The target was a DUF2188 domain-containing protein from Bacillus.

Target sequence: MIKEYAVVPNKDENLWLVKLEDAAPAAQFGSRTAAVEEAEKMAKENKPSKVTVMDDNHEVIDEKLFQ

Starting minibinder sequence: SRERVNKVRELAQKIVDLLVNVKGISKKDAKEVRKLAKEIMELVEKGGPGMSEEVAKKVEEIMDIAGENATDEVNDARNEIYLTLIRMEAAQ

A model of the two together, with the target as the first chain:
Amino acid sequence: MIKEYAVVPNKDENLWLVKLEDAAPAAQFGSRTAAVEEAEKMAKENKPSKVTVMDDNHEVIDEKLFQ
Amino acid sequence: SRERVNKVRELAQKIVDLLVNVKGISKKDAKEVRKLAKEIMELVEKGGPGMSEEVAKKVEEIMDIAGENATDEVNDARNEIYLTLIRMEAAQ
């Protein structure tokens, strides 16, 4: 099964979350760049995996597969 | 994942140490923080379904108690707990 990490905006525009699928824990970052960096790090550690990045409108703007 | 369990326990203790040594937190609040941290440590040691959700809930209860005493270092420790829980979930 492919592990799906998501980078999503917090309702408080200043925070970006890293989540695994629908799991409850959400790590918080001050920028999208920092969140993406951590999500990709985790994705590389546990392949096969995918990172999906959303913009401020919760629309997917990037998707990267790690295998 | 013995290593990750130990990391969560260490981070929970770090949050206790950071908050309890701050003069702005009452003895009653310090006692509650220590109790919640102990519960976090027990939950992660036991594991099982819903562990991550229960741990996150108790971490947030600690943060509510901390209020303005939650320094950057406390918030970093909280974030590290969440990253560790995510890694534990990913490994299953």
């Amino acid at each position: 099964m492919i592990k799906e990490y998501a980078v999503v905006p917090n309702k408080d525009e200043n925070l970006w979350l890293v989540k695994l699928e629908d799991a409850a824990p959400a790590a918080q970052f001050g920028s999208r760049t920092a969140a993406v960096e951590e999500a990709e790090k985790m994705a590389k550690e546990n392949k096969p995996s995918k990172v999906t990045v959303m913009d401020d409108n919760h629309e997917v703007i990037d998707e990267k597969l790690f295998q | 994942s013995r290593e990750r369990v130990n990391k969560v326990r260490e981070l929970a203790q770090k949050i206790v140490d950071l908050l309890v040594n701050v003069k702005g937190i009452s003895k009653k609040d310090a006692k509650e923080v220590r109790k919640l941290a102990k519960e976090i440590m027990e939950l992660v040691e036991k594991g099982g379904p819903g562990m991550s959700e229960e741990v996150a809930k108790k971490v947030e209860e600690i943060m509510d108690i901390a209020g303005e005493n939650a320094t950057d270092e406390v918030n970093d420790a909280r974030n590290e707990i969440y990253l560790t829980l995510i890694r534990m979930e990913a490994a299953q």

Every structure and outcome described here came from computational prediction of the complex, not from measurement.

## Design 1: positions 79 and 89

The binder edits N79->L and E89->W, both in helix 4, ranked lower than the starting design, which remained the parent. W89 reached target L20, E21 and A23, but L79 could not make asparagine's hydrogen bond to the backbone of target Q28. That loss may have outweighed the added contact, although neither edit was tested alone.

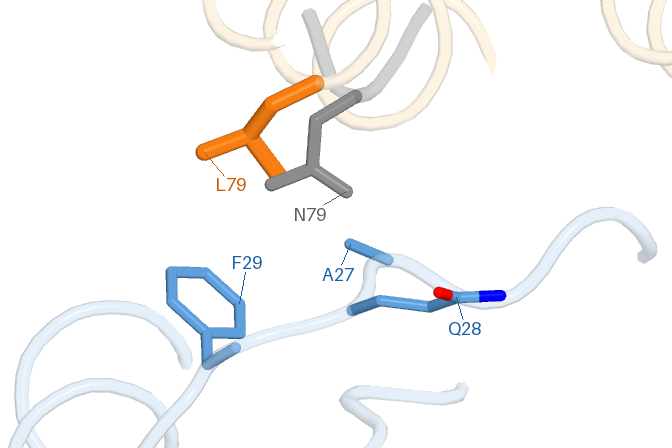
N79->L near target A27, Q28 and F29, with the old side chain gray, the new one orange and target residues blue. Each close-up shows one of several predicted models, with close polar atoms joined by dashes; the text goes by what most predictions agree on, which may be fewer bonds.

## Design 2: positions 63 and 82

With M63->V and Y82->F, the modelled interface improved, and this design became the parent. Binder position 63 had no steady target contact before or after. F82 lay against target P25, A26 and A27, as tyrosine had, and binder E89 gained contact with target A23. This nonpolar patch may suit a ring without a hydroxyl.

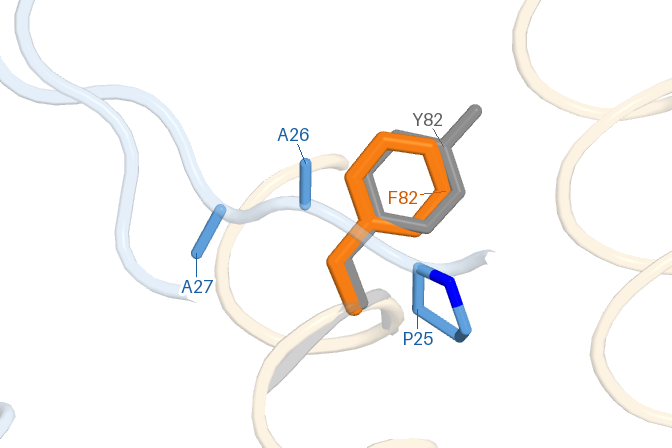
Y82->F beside target P25, A26 and A27.

## Design 3: position 56

A56->K, in helix 3, lowered predicted affinity and was dropped. Alanine had only grazed target P25, whereas lysine met both A24 and P25, but binder F82 lost target A27. Placing a long, charged side chain against this nonpolar loop was probably costly.

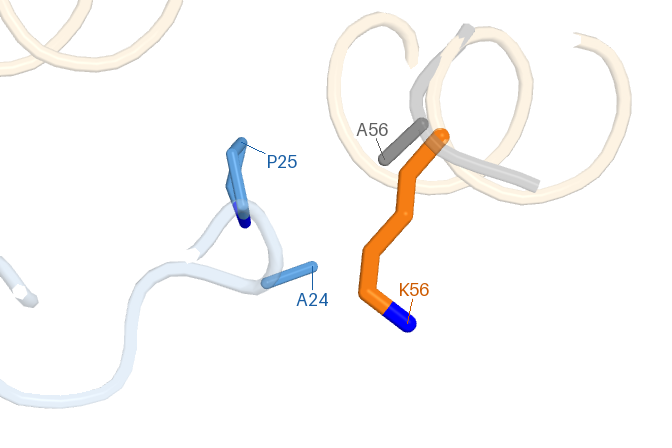
A56->K beside target A24 and P25.

## Design 4: position 89

E89->M ranked higher and was carried forward. Glutamate had rested against target A23; methionine covered L20, A23 and P25, while binder A56 also settled against P25. A flexible hydrophobic chain apparently matched these nonpolar residues better than a carboxylate did.

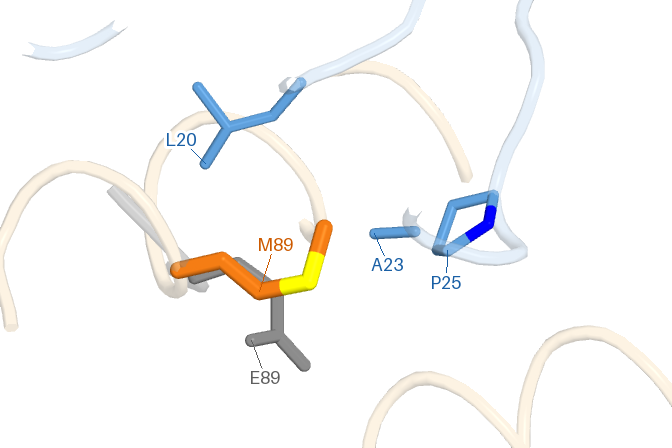
E89->M with target L20, A23 and P25.

## Design 5: positions 31 and 89

The modelled interface deteriorated with K31->E and M89->Q, so the parent stayed. Binder position 31, in helix 2, made no steady target contact in either form. Q89 kept target L20 but lost A23 and P25, suggesting that a polar amide substituted poorly for methionine despite its similar length.

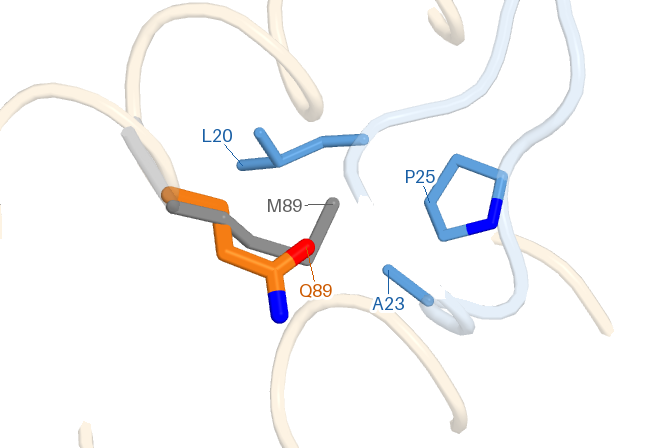
M89->Q with target L20, A23 and P25.

## Design 6: positions 78 and 83

Combining R78->N with L83->Y ranked far lower, and neither was kept. In the parent, R78 touched target Q28, and L83 sat among target A27, F29, E38 and M42. The new complex could not be modelled with confidence, so no contacts explain the result. Tyrosine may have been too large or polar for that site.

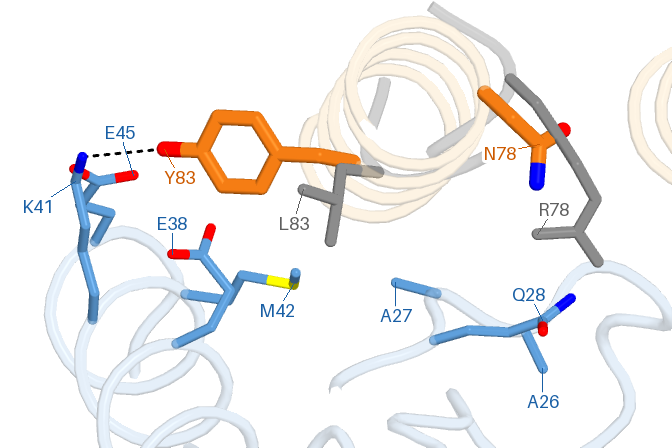
L83->Y and R78->N with target residues including A27, Q28, E38 and M42.

## Design 7: positions 52 and 87

Predicted affinity was much lower after S52->M and R87->V, and both were discarded. Binder R87 had formed salt bridges with E38 and E45 on the target helix; valine retained only the contact with target M42. M52 lay against target P25, but binder A56 lost P25 and F82 lost target A27. Either reduced coverage of the helix or crowding at the loop could have contributed.

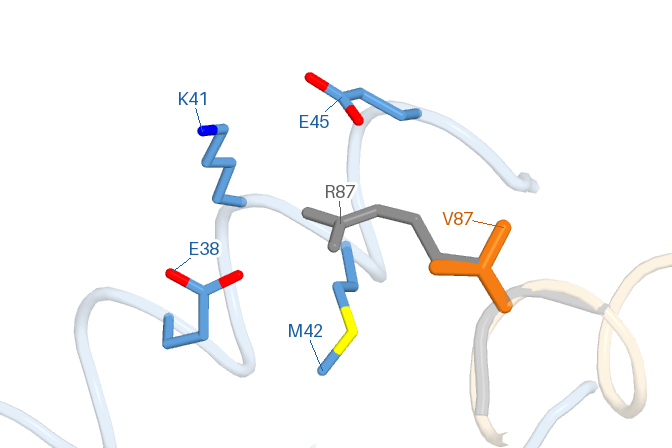
R87->V facing target E38, K41, M42 and E45.

## Design 8: positions 82 and 83

F82->M with L83->F ranked lower, leaving the parent unchanged. Both new side chains touched the same target residues as their predecessors, so the contacts do not explain the drop. Shape may have mattered as well as hydrophobicity.

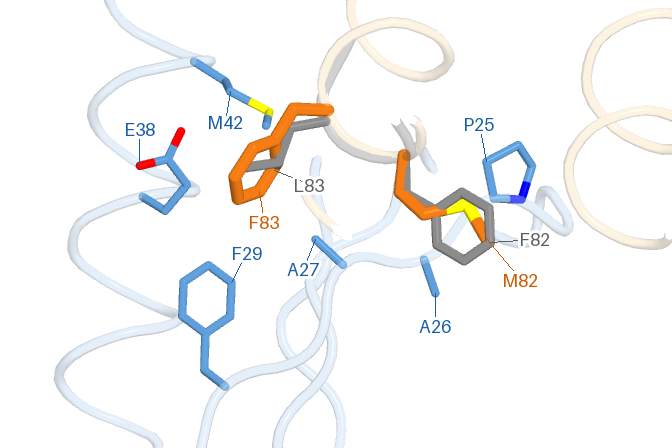
F82->M and L83->F with target P25, A26, A27, F29, E38 and M42.

## Design 9: positions 78 and 86

Under R78->L and I86->V, the modelled interface deteriorated sharply, and the pair was dropped. L78 lost target Q28, while V86 kept target P25 and M42 but lost Y5. Binder A90 gained contacts with target K3 and Y5, yet binder N79 and F82 lost target A27, and L83 lost target M42. The smaller side chains may have changed how helix 4 was seated.

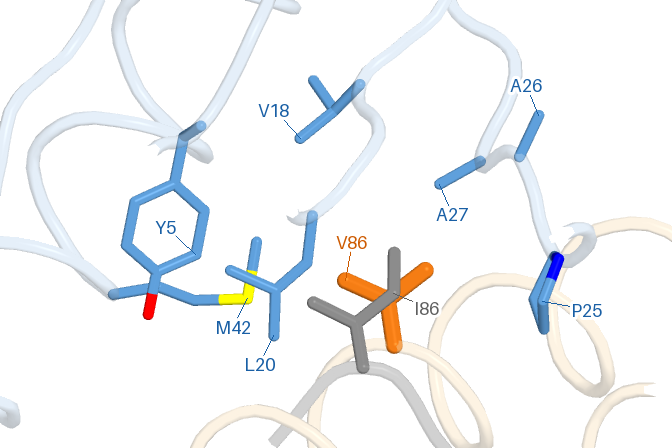
I86->V with target residues including Y5, P25 and M42.

## Design 10: positions 78 and 87

The charge reversals R78->E and R87->E gave lower predicted affinity and were not retained. E78 had no steady target contact. E87 still touched target M42, but the salt bridges were gone and its negative charge lay near target E38, a likely source of repulsion.

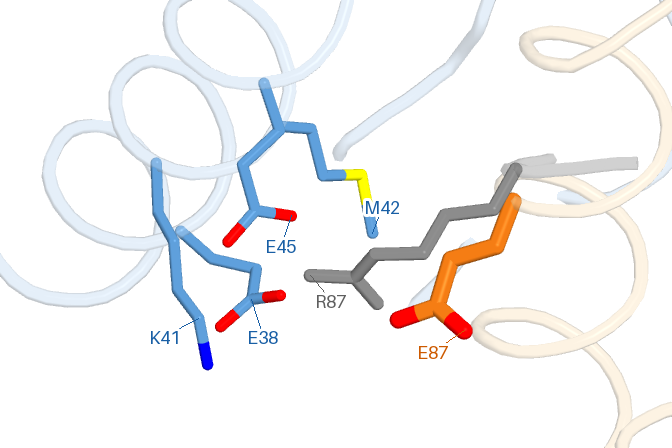
R87->E facing target E38, K41, M42 and E45.

## Design 11: position 91

A91->L ranked lower and was set aside. Alanine and leucine both merely brushed target N46, so the contacts offer no clear explanation.

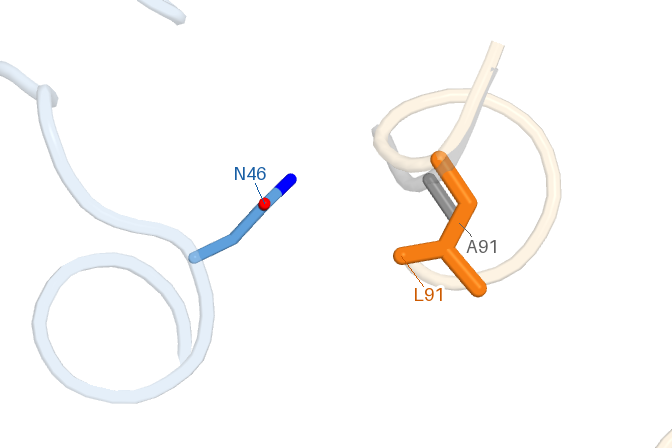
A91->L near target N46.

## Design 12: positions 52 and 90

Together, S52->M and A90->H ranked far below the parent, which stayed in place. H90 contacted target K3, Y5 and N46 and formed hydrogen bonds with them. As in design 7, however, M52 met target P25 while binder A56 lost P25 and F82 lost target A27. The repeated pattern casts suspicion on M52 without isolating it, and shows that extra hydrogen bonds did not guarantee a higher rank.

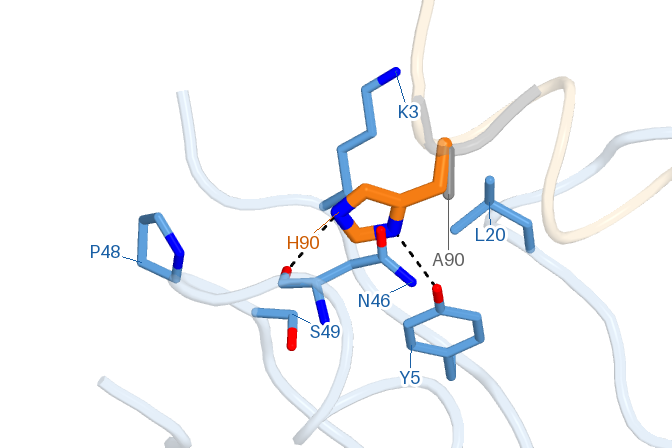
A90->H with target residues including K3, Y5 and N46.

## Design 13: positions 78 and 89

The modelled interface deteriorated with R78->L and M89->Q, and neither went forward. L78 again lost target Q28, and Q89 only skimmed the patch that methionine had covered. Binder E53, F82 and L83 also lost target A24, A26 and M42, respectively, suggesting a generally looser fit.

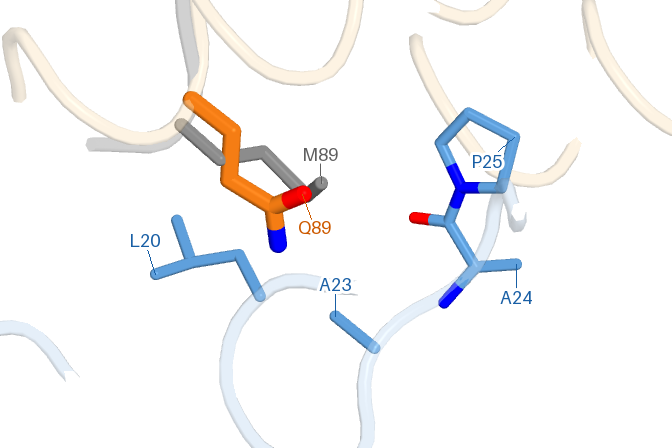
M89->Q near target L20, A23, A24 and P25.

## Design 14: positions 56 and 87

With A56->V and R87->W, predicted affinity was much higher, and this design became the parent. V56 touched target A24 as well as P25, just as lysine had, but with a compact, uncharged side chain.

W87 gave up arginine's salt bridges, instead hydrogen bonding to target E38 and lying across K41, M42 and E45. Its broad indole ring probably suited the methionine and the hydrocarbon portions of the charged side chains, while removing a positive charge from beside target K41. Elsewhere, binder I86 traded target Y5 for A26 and A27, and the backbone of binder A90 hydrogen bonded to target K3. Binder F82 lost target A27 and L83 lost target M42, so those losses, also seen in lower-ranked designs, were not decisive in themselves.

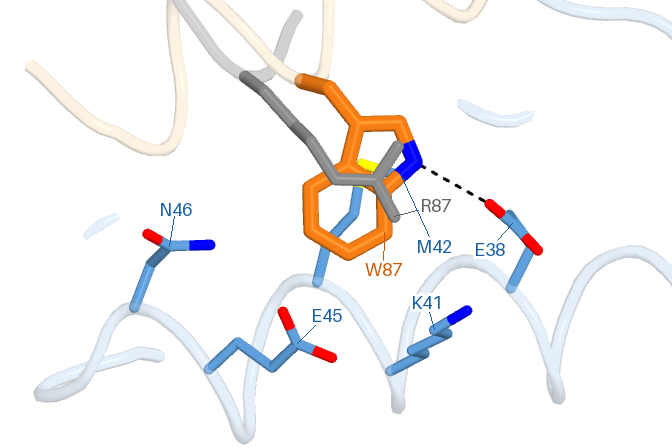
R87->W with target E38, K41, M42, E45 and N46.

## Design 15: positions 82 and 89

F82->Y and M89->Q ranked lower and were discarded. Y82 made only glancing contact with target P25 and A26, and Q89 touched target L20 in place of A23 and P25. Both edits added polarity beside the target loop, consistent with the preference for nonpolar groups suggested by designs 2 and 4.

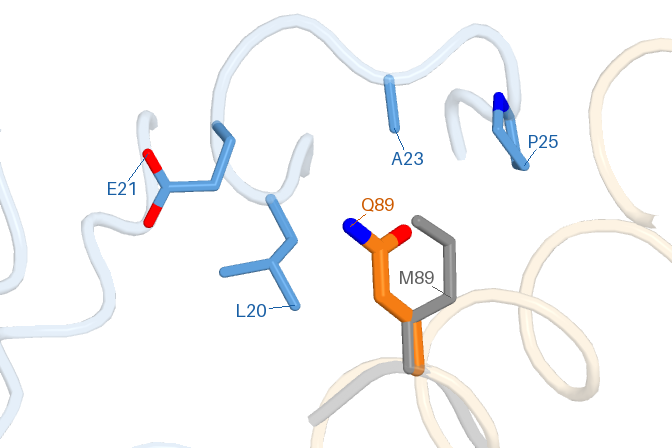
M89->Q near target L20, E21, A23 and P25.

## Design 16: positions 4 and 87

Predicted affinity fell with R4->L and W87->R, so the parent was kept. Binder position 4, in helix 1, had no steady target contact either way. R87 recovered its salt bridges to target E38 and E45 but again sat near the positive K41. Binder I86 lost target A26 and A27, and A90 lost its hydrogen bond to target K3.

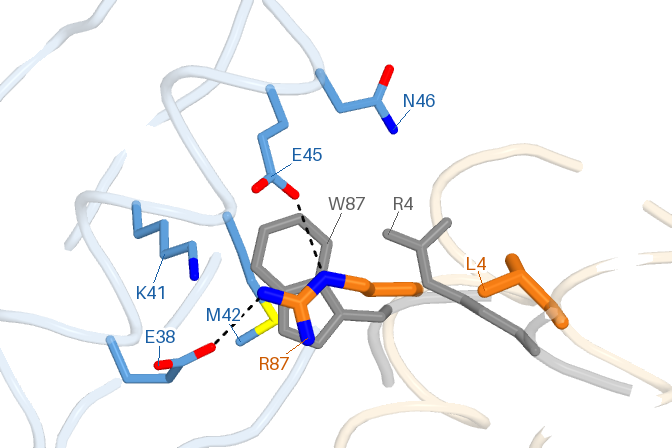
W87->R and R4->L, with target E38, K41, M42, E45 and N46.

## Design 17: positions 80 and 87

E80->Q with W87->R ranked lower and was not adopted. Neither residue at binder position 80 engaged the target steadily. R87 restored the salt bridges, and binder I86 and A90 lost the same contacts as in design 16, though A90 regained a backbone hydrogen bond to target N46. Two reversions with different noncontacting partners suggest that tryptophan itself was preferred over arginine.

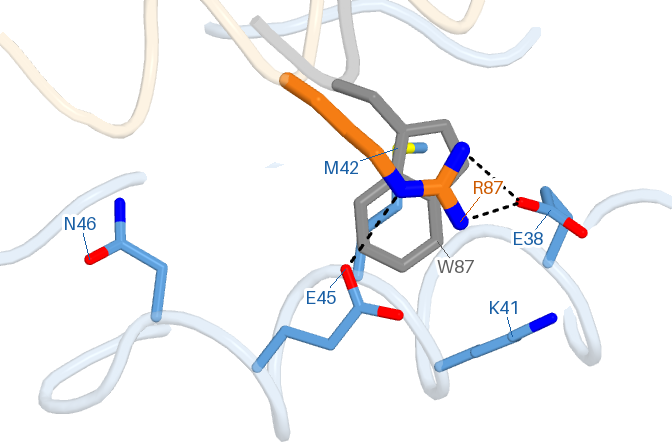
W87->R with target E38, K41, M42, E45 and N46.

## What the predictions favor

Design 14 was the best overall, carrying A56->V, M63->V, Y82->F, R87->W and E89->M. It ranked far above the start, and its interface was predicted with confidence.

Final sequence: SRERVNKVRELAQKIVDLLVNVKGISKKDAKEVRKLAKEIMELVEKGGPGMSEEVVKKVEEIVDIAGENATDEVNDARNEIFLTLIWMMAAQ

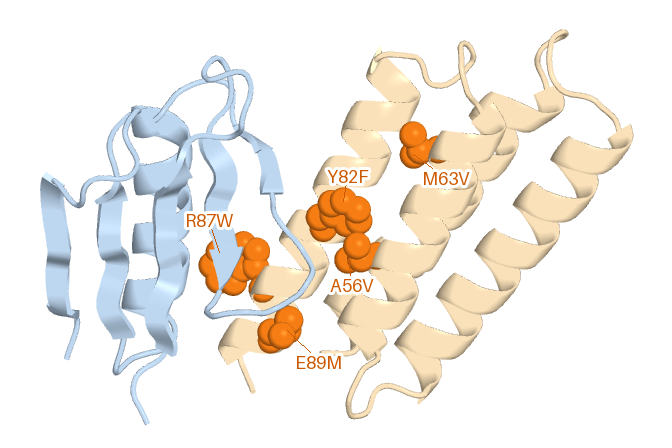
The final complex, with the target pale blue, the binder pale orange and side chains that differ from the start as orange spheres.

Against this target, the predictions favor nonpolar coverage of the stretch from A23 to A27. On the binder, that means a compact valine at 56, phenylalanine at 82, isoleucine at 86 and methionine at 89, supported by S52, E53 and L85. Toward the target helix, they favor leucine at binder position 83 and tryptophan at 87, which combines broad contact with a hydrogen bond to target E38. Polar contacts flank this core, from binder N79 to the backbone of target Q28 and from the backbones of binder A90 and Q92 to target K3.

The predictions disfavor lysine at binder position 56, polar side chains at 89 and leucine at 91. Less certainly, because the edits came in pairs, they also argue against methionine at 52, aromatic rings at 83, a shorter side chain at 86, valine or glutamate at 87, and replacing R78 or N79.